Engineer: The target is an ABM domain-containing protein from Bacillota: MIKIVAKNTIKIEEKETYIKLAKELIEKSRQEAGCISYSLFEDLNDESVLTFIEEWQDQKAIDLHNNSDHFKLLFPLLVNLSVGSFEVNLYKEV

The starting nanobody, numbered sequentially along its chain, is: EVQLVESGGGLVQPGGSLTLSCAASGFTDSSDVFAWYRQAPGKKRELVAGINEEGPQVYMDSVKGRFTISRDNAKNSVYLQMNSLRAEDTAVYYCARVGANDGGGMKYFQSWGQGTLVTVSS

Modelled complex:
Amino acid sequence: MIKIVAKNTIKIEEKETYIKLAKELIEKSRQEAGCISYSLFEDLNDESVLTFIEEWQDQKAIDLHNNSDHFKLLFPLLVNLSVGSFEVNLYKEV
Amino acid sequence: EVQLVESGGGLVQPGGSLTLSCAASGFTDSSDVFAWYRQAPGKKRELVAGINEEGPQVYMDSVKGRFTISRDNAKNSVYLQMNSLRAEDTAVYYCARVGANDGGGMKYFQSWGQGTLVTVSS
């Protein structure tokens, strides 16, 4: 099991649009066979910081996700609503 | 450098239809996402619809079921078919190119056209 934490600071005026696009990405991603969980969270201290927290079976599942039609469509649109780029970190349980 | 030129705007009655076109010139990557945005008077520019080269499309709720985005890669063109138009669809419509990661990093870019005015009025 691999956990992904993908942190993003958004343009605050675009938050509603960001969440709408993100919900579509979440729905499609949860349907992938290798997806254990996929959710979006808001930082309690900064409402402009939204973080995807994901769990995948293995690296192959992540590679399939990154090459999926829904990721290739929605991820660039989400980045366009952001200030800067995503900070992405991968973890395994110890 | 990519240049985008929108066309097809005009005056139309409520319930009517229009097709907007966006011609891209310069180099484009087939992995790019093209999107239509609009800006109504007194409002911020907002996303309407997006499409990638593989065919997947996304629509905002305000236009879902009425608008269709499409792409012709051979002509470097993107289209927005607008049906069942309403007064609230009145806006300047912009075509945008939204690039994704193109190699060794997470780089994103956006290019804009000049816009085409759509007026929906009785």
């Amino acid at each position: 099991m691999i956990k992904i934490v993908a942190k993003n600071t958004i343009k605050i005026e675009e938050k509603e649009t960001y969440i709408k696009l993100a919900k579509e990405l979440i729905e499609k991603s949860r349907q992938e066979a290798g997806c254990i969980s996929y959710s979006l969270f808001e930082d309690l201290n900064d409402e402009s910081v939204l973080t995807f927290i994901e769990e995948w079976q293995d690296q192959k599942a992540i590679d399939l996700h990154n090459n999926s039609d829904h990721f290739k469509l929605l991820f660039p649109l989400l980045v366009n609503l952001s200030v800067g780029s995503f900070e992405v970190n991968l973890y395994k349980e110890v | 450098e990519v240049q985008l030129v929108e066309s097809g705007g005009g005056l139309v009655q409520p319930g009517g239809s229009l097709t907007l076109s966006c011609a891209a010139s310069g180099f484009t990557d087939s992995s790019d996402v093209f999107a239509w945005y609009r800006q109504a008077p007194g409002k911020k520019r907002e996303l309407v619809a997006g499409i990638n080269e593989e065919g997947p499309q996304v629509y905002m709720d305000s236009v879902k079921g009425r608008f269709t985005i499409s792409r012709d890669n051979a002509k470097n063109s993107v289209y927005l078919q607008m049906n069942s138009l309403r007064a609230e669809d009145t806006a300047v419509y912009y075509c945008a190119r939204v690039g994704a990661n193109d190699g060794g990093g997470m780089k994103y870019f956006q290019s804009w056209g000049q816009g085409t005015l759509v007026t929906v009025s009785s």

Analyst: All structures and binding effects here come from computation, not measurement.

Engineer: The first candidate is Y108F in the binder's CDR3, where tyrosine rests against target V79. Is it better, worse or the same as the start?

Analyst: About the same, as predicted, so Y108 stays. Phenylalanine also meets V79, suggesting the hydroxyl adds little. Elsewhere, binder K64 comes near the like-charged target K20.

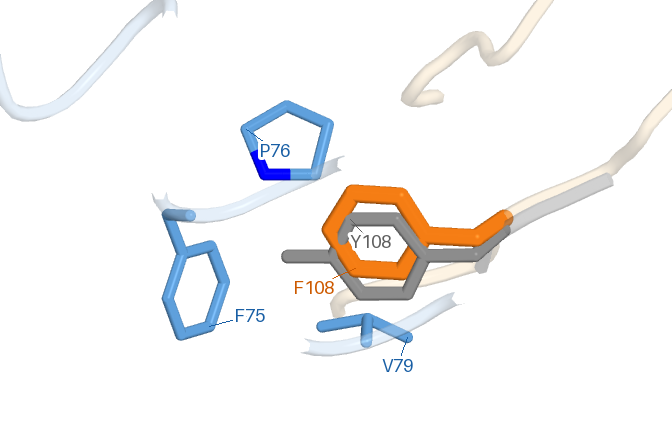
Y108F, with the old side chain gray, the new one orange, and target F75, P76 and V79 blue. Here and below, any dashes link polar atoms that lie close in one sampled model; the text counts only contacts that most of the models share.

Engineer: Binder V98, also in CDR3, touches target P76. Would V98N improve on the best design so far?

Analyst: No, it's a predicted setback. Asparagine only grazes target P76, L77 and N80, and binder N52 loses contact with target L73. A polar amide probably suits this largely nonpolar patch poorly.

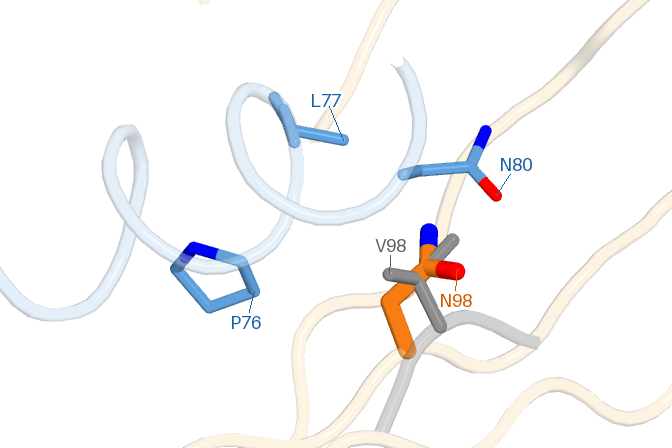
V98N beside target P76, L77 and N80.

Engineer: In CDR2, P56 lies against target D69. Does P56S leave the target bound more firmly?

Analyst: Yes, more firmly in the model, so S56 carries forward. The serine and binder N52 both gain hydrogen bonds to D69, though binder Q110 loses its packing against target N80. Unlike proline, serine can donate a hydrogen bond and lets the loop flex, and either may help.

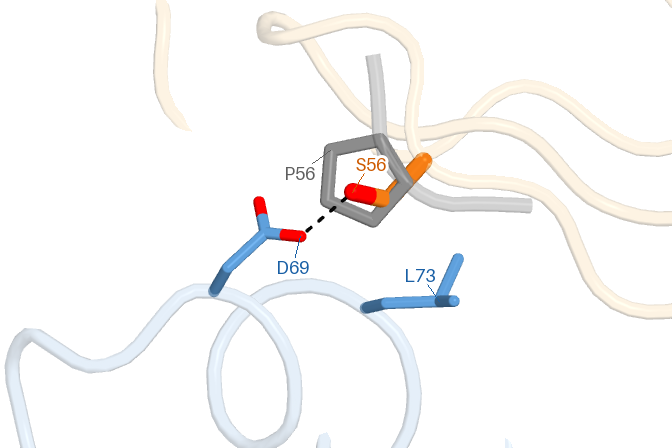
P56S near target D69 and L73.

Engineer: V33 in CDR1 nestles among target L73, P76 and L77. Is V33Y better, worse or the same as the best design so far?

Analyst: Far worse, by prediction. No reliable bound arrangement emerges, so there are no new contacts to read. Tyrosine is probably too bulky for the space valine fills.

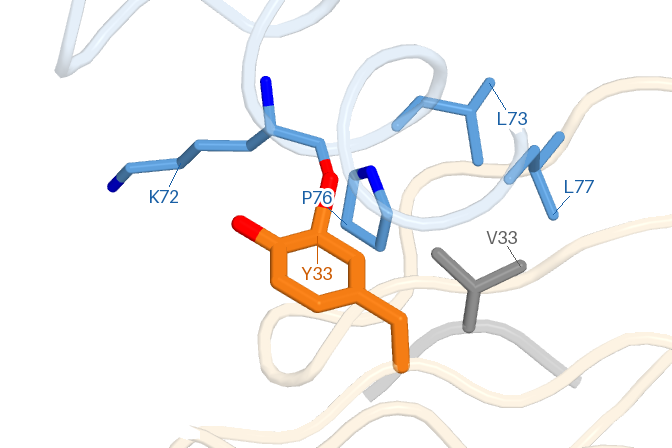
V33Y with target K72, L73, P76 and L77.

Engineer: Binder V98 now contacts target P76 and N80. Would the swap V98F be an improvement?

Analyst: Yes, a predicted improvement, and F98 joins S56. The ring lies against target L77 and N80. Binder N52 and S56 lose hydrogen bonds to target D69, so the larger nonpolar surface seems to outweigh them.

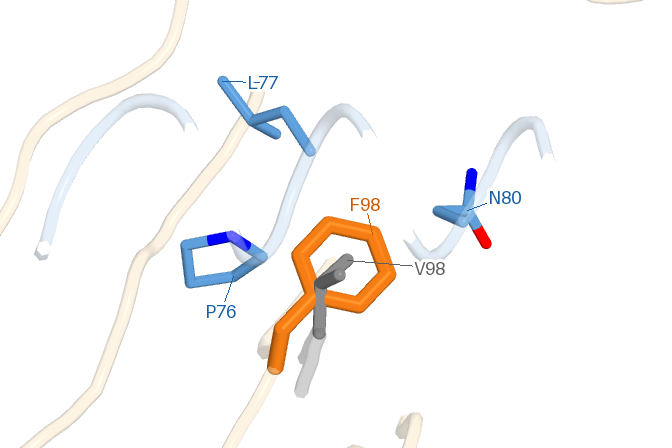
V98F beside target P76, L77 and N80.

Engineer: In this design, binder Y108 reaches target F75, P76 and V79. Does Y108F hold the target more firmly here?

Analyst: No, about as firmly in the model, so tyrosine stays. Phenylalanine touches target F75, V79 and F86, while binder V58 loses target L21. Trading one nonpolar neighbour for another apparently changes little.

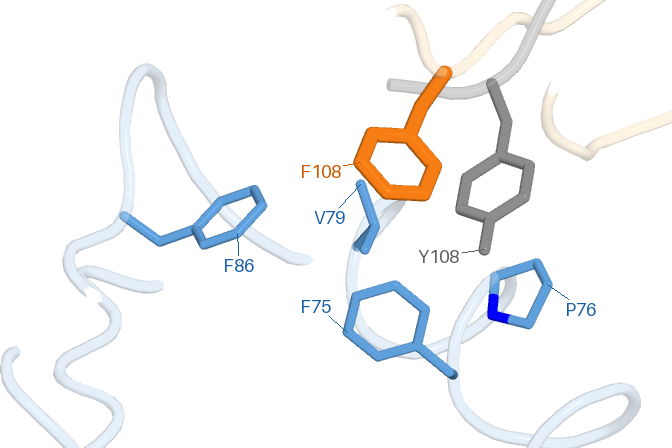
Y108F with target F75, P76, V79 and F86.

Engineer: V58 in CDR2 sits against target L21, L73 and L74. Is V58Y better, worse or the same?

Analyst: Worse, in the prediction. Tyrosine keeps those partners and adds target E24, but binder M60 shifts from target K20 and L21 to T17. Binder S56 regains its hydrogen bond to target D69, and binder M106 reaches target V88. The bulky ring may disturb the fit around L21 more than these gains repay.

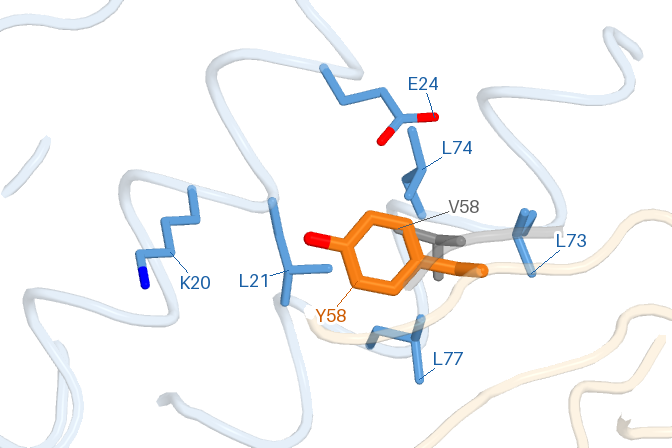
V58Y among target K20, L21, E24, L73, L74 and L77.

Engineer: N52 in CDR2 touches target L73 and hydrogen bonds to the backbone of target D69. Would N52V improve on the best design so far?

Analyst: Yes, it's a computed improvement, and V52 is kept alongside S56 and F98. Valine contacts target K72 and L73, and likely suits the leucine and the lysine's hydrocarbon stem. Binder S56 also settles against D69, and binder E54 is no longer near that like charge, which may ease repulsion.

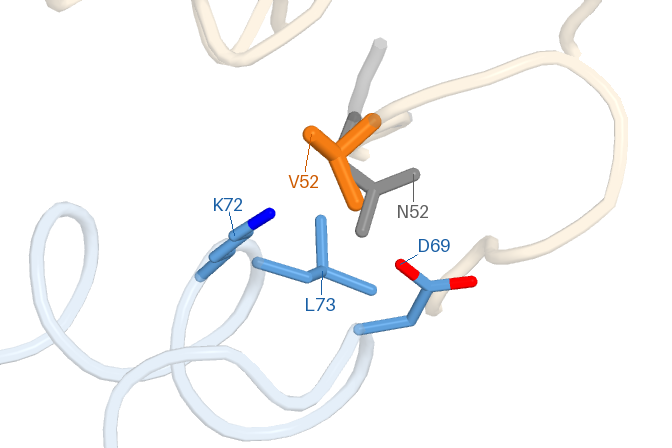
N52V beside target D69, K72 and L73.

Engineer: G50 in CDR2 only brushes target L73. Does G50D leave the target bound more firmly?

Analyst: No, far less firmly by prediction, with no dependable placement of the binder. Aspartate plausibly forces both bulk and charge into a tight, nonpolar space.

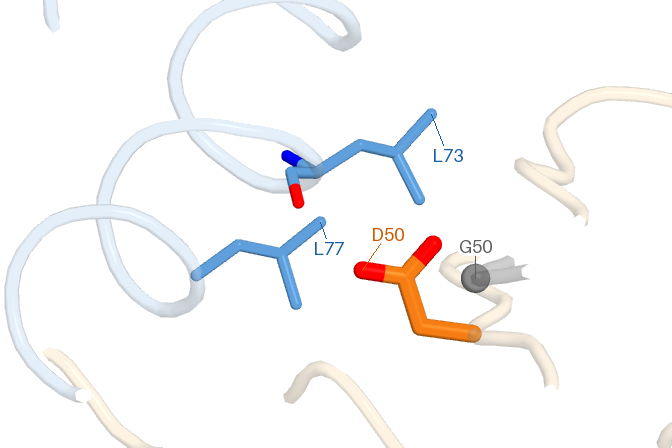
G50D near target L73 and L77.

Engineer: M106 in CDR3 makes only glancing contact with target F75, V79 and F86. Is M106G better, worse or the same?

Analyst: The prediction is about the same, so methionine stays. Glycine still skims F75 and V79, and the side chain seems to contribute little.

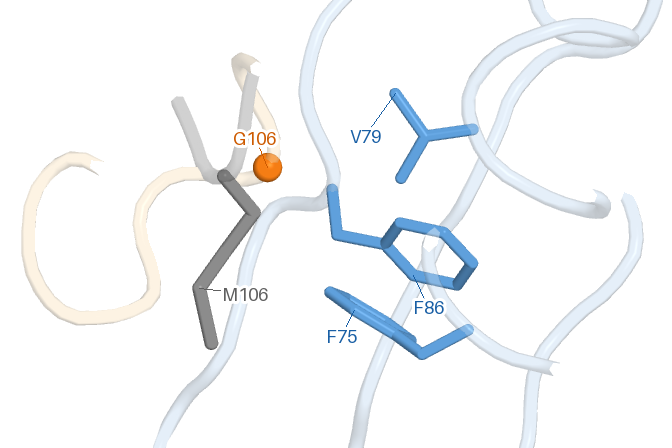
M106G with target F75, V79 and F86.

Engineer: Q57 in CDR2 scarcely reaches target E24 and L73. Would the Q57V candidate be an improvement?

Analyst: No, it's a lateral change in the model and isn't kept. Valine has the same faint contacts, probably too slight for its chemistry to matter.

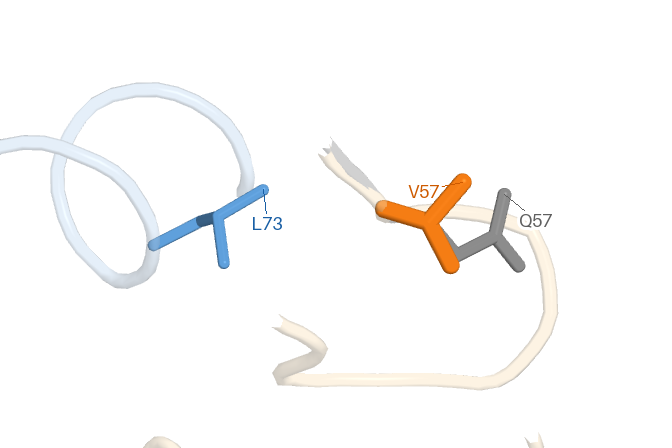
Q57V near target L73.

Engineer: Binder F98 now covers target P76, L77 and N80. Does F98N grip the target more firmly?

Analyst: No, the predicted grip is weaker. Asparagine retains only P76, and binder V33 loses its own contact with that proline. As with V98N, this points to a need for nonpolar surface here.

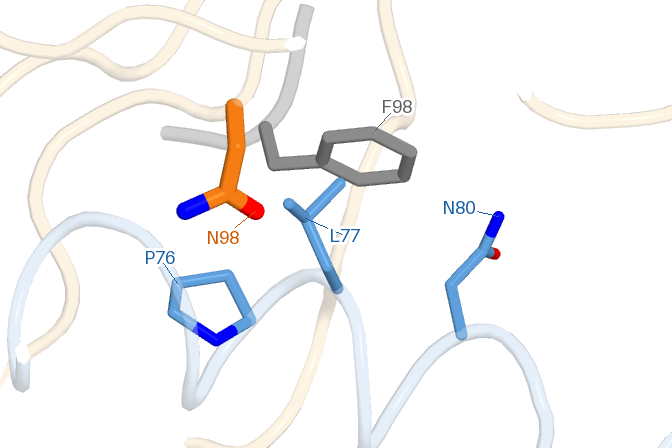
F98N beside target P76, L77 and N80.

Engineer: Binder Y108 still rests on target F75, P76 and V79. Is Y108M better, worse or the same?

Analyst: Worse, as computed. Methionine keeps P76 and V79 but loses F75, and binder Q110 loses its hydrogen bond to target N80. A flexible chain may fit this surface less well than a flat ring.

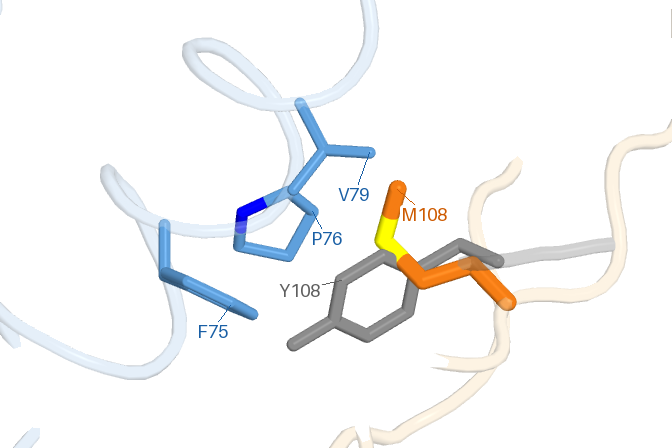
Y108M with target F75, P76 and V79.

Engineer: Back at binder Q57, with its faint contacts to target E24 and L73, would Q57Y improve the design?

Analyst: No, the prediction is a sideways move, and glutamine stays. Tyrosine merely grazes L73. With valine also neutral, this position appears peripheral.

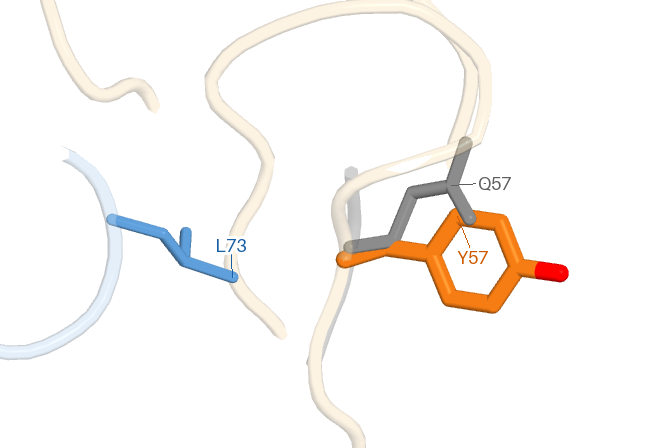
Q57Y near target L73.

Engineer: Y108W enlarges the binder ring that lies on target F75, P76 and V79. Is the target held more firmly?

Analyst: No, less firmly in the model. Tryptophan touches the same residues, so the contacts don't explain the drop. Its larger shape may fit less comfortably.

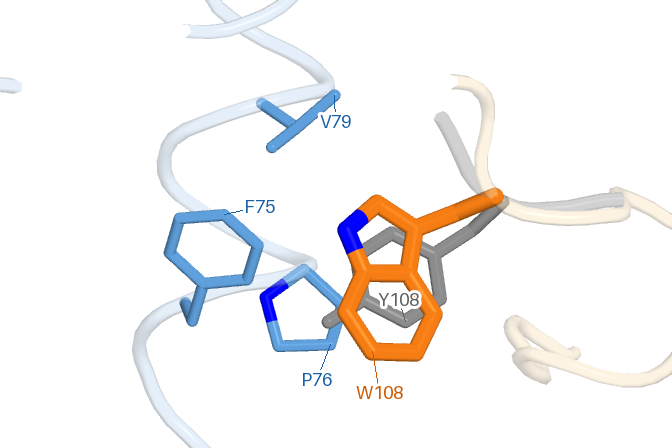
Y108W with target F75, P76 and V79.

Engineer: G105 in CDR3 has no consistent contact with the target. Is G105S better, worse or the same as the best design so far?

Analyst: About the same by prediction, so glycine stays. Serine finds no lasting partner either, which probably explains the lack of change.

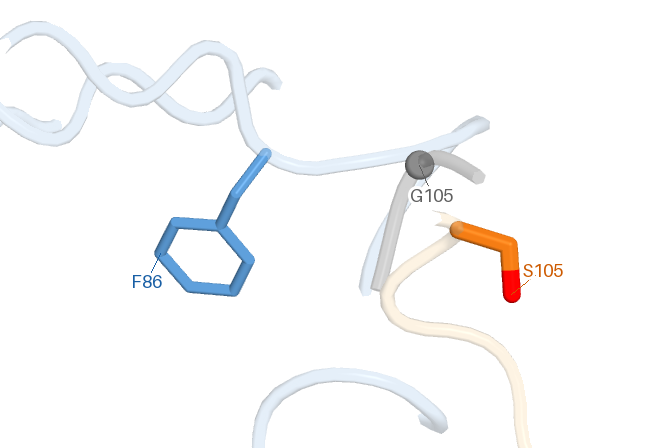
G105S shown with target F86.

Engineer: Which design comes out best overall?

Analyst: The one carrying N52V, P56S and V98F. It is predicted to bind far better than the start, with moderate confidence in the modelled interface: EVQLVESGGGLVQPGGSLTLSCAASGFTDSSDVFAWYRQAPGKKRELVAGIVEEGSQVYMDSVKGRFTISRDNAKNSVYLQMNSLRAEDTAVYYCARFGANDGGGMKYFQSWGQGTLVTVSS

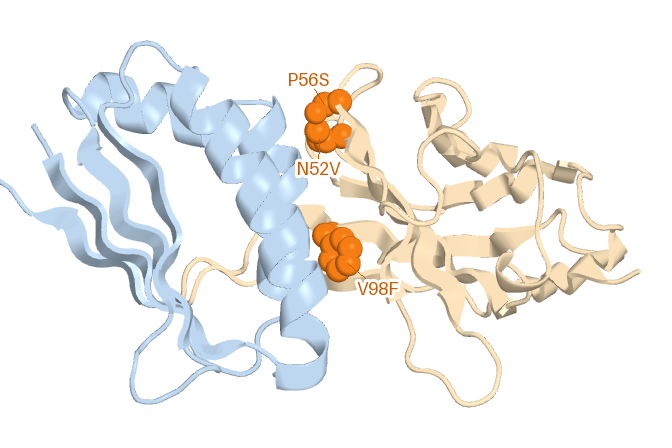
The final complex, with the target pale blue, the binder pale orange, and binder V52, S56 and F98 as orange spheres.

Engineer: What does this target want from a binder?

Analyst: The predictions favor nonpolar side chains sized to fit its helices. Binder V33, V52 and V58 gather around target L73, with V33 also reaching target P76 and L77, and V58 reaching target L21 and L74. Binder position 98 does best with phenylalanine, over target P76, L77 and N80. Position 108 prefers a single aromatic ring, tyrosine or phenylalanine, against target F75 and V79. Beside target D69, serine is favored over proline at binder position 56.

The model also has framework residues L47 and M60 on target L21, salt bridges from binder K44 to target E14 and binder D61 to target K20, and hydrogen bonds from binder Y37 and Q110 to target N80. No swap tests these directly.

On the binder, the predictions weigh most heavily against tyrosine at 33 and aspartate at 50, and also disfavor tyrosine at 58, asparagine at 98, and methionine or tryptophan at 108. The swaps at 57, 105 and 106, which hardly meet the target, make little predicted difference.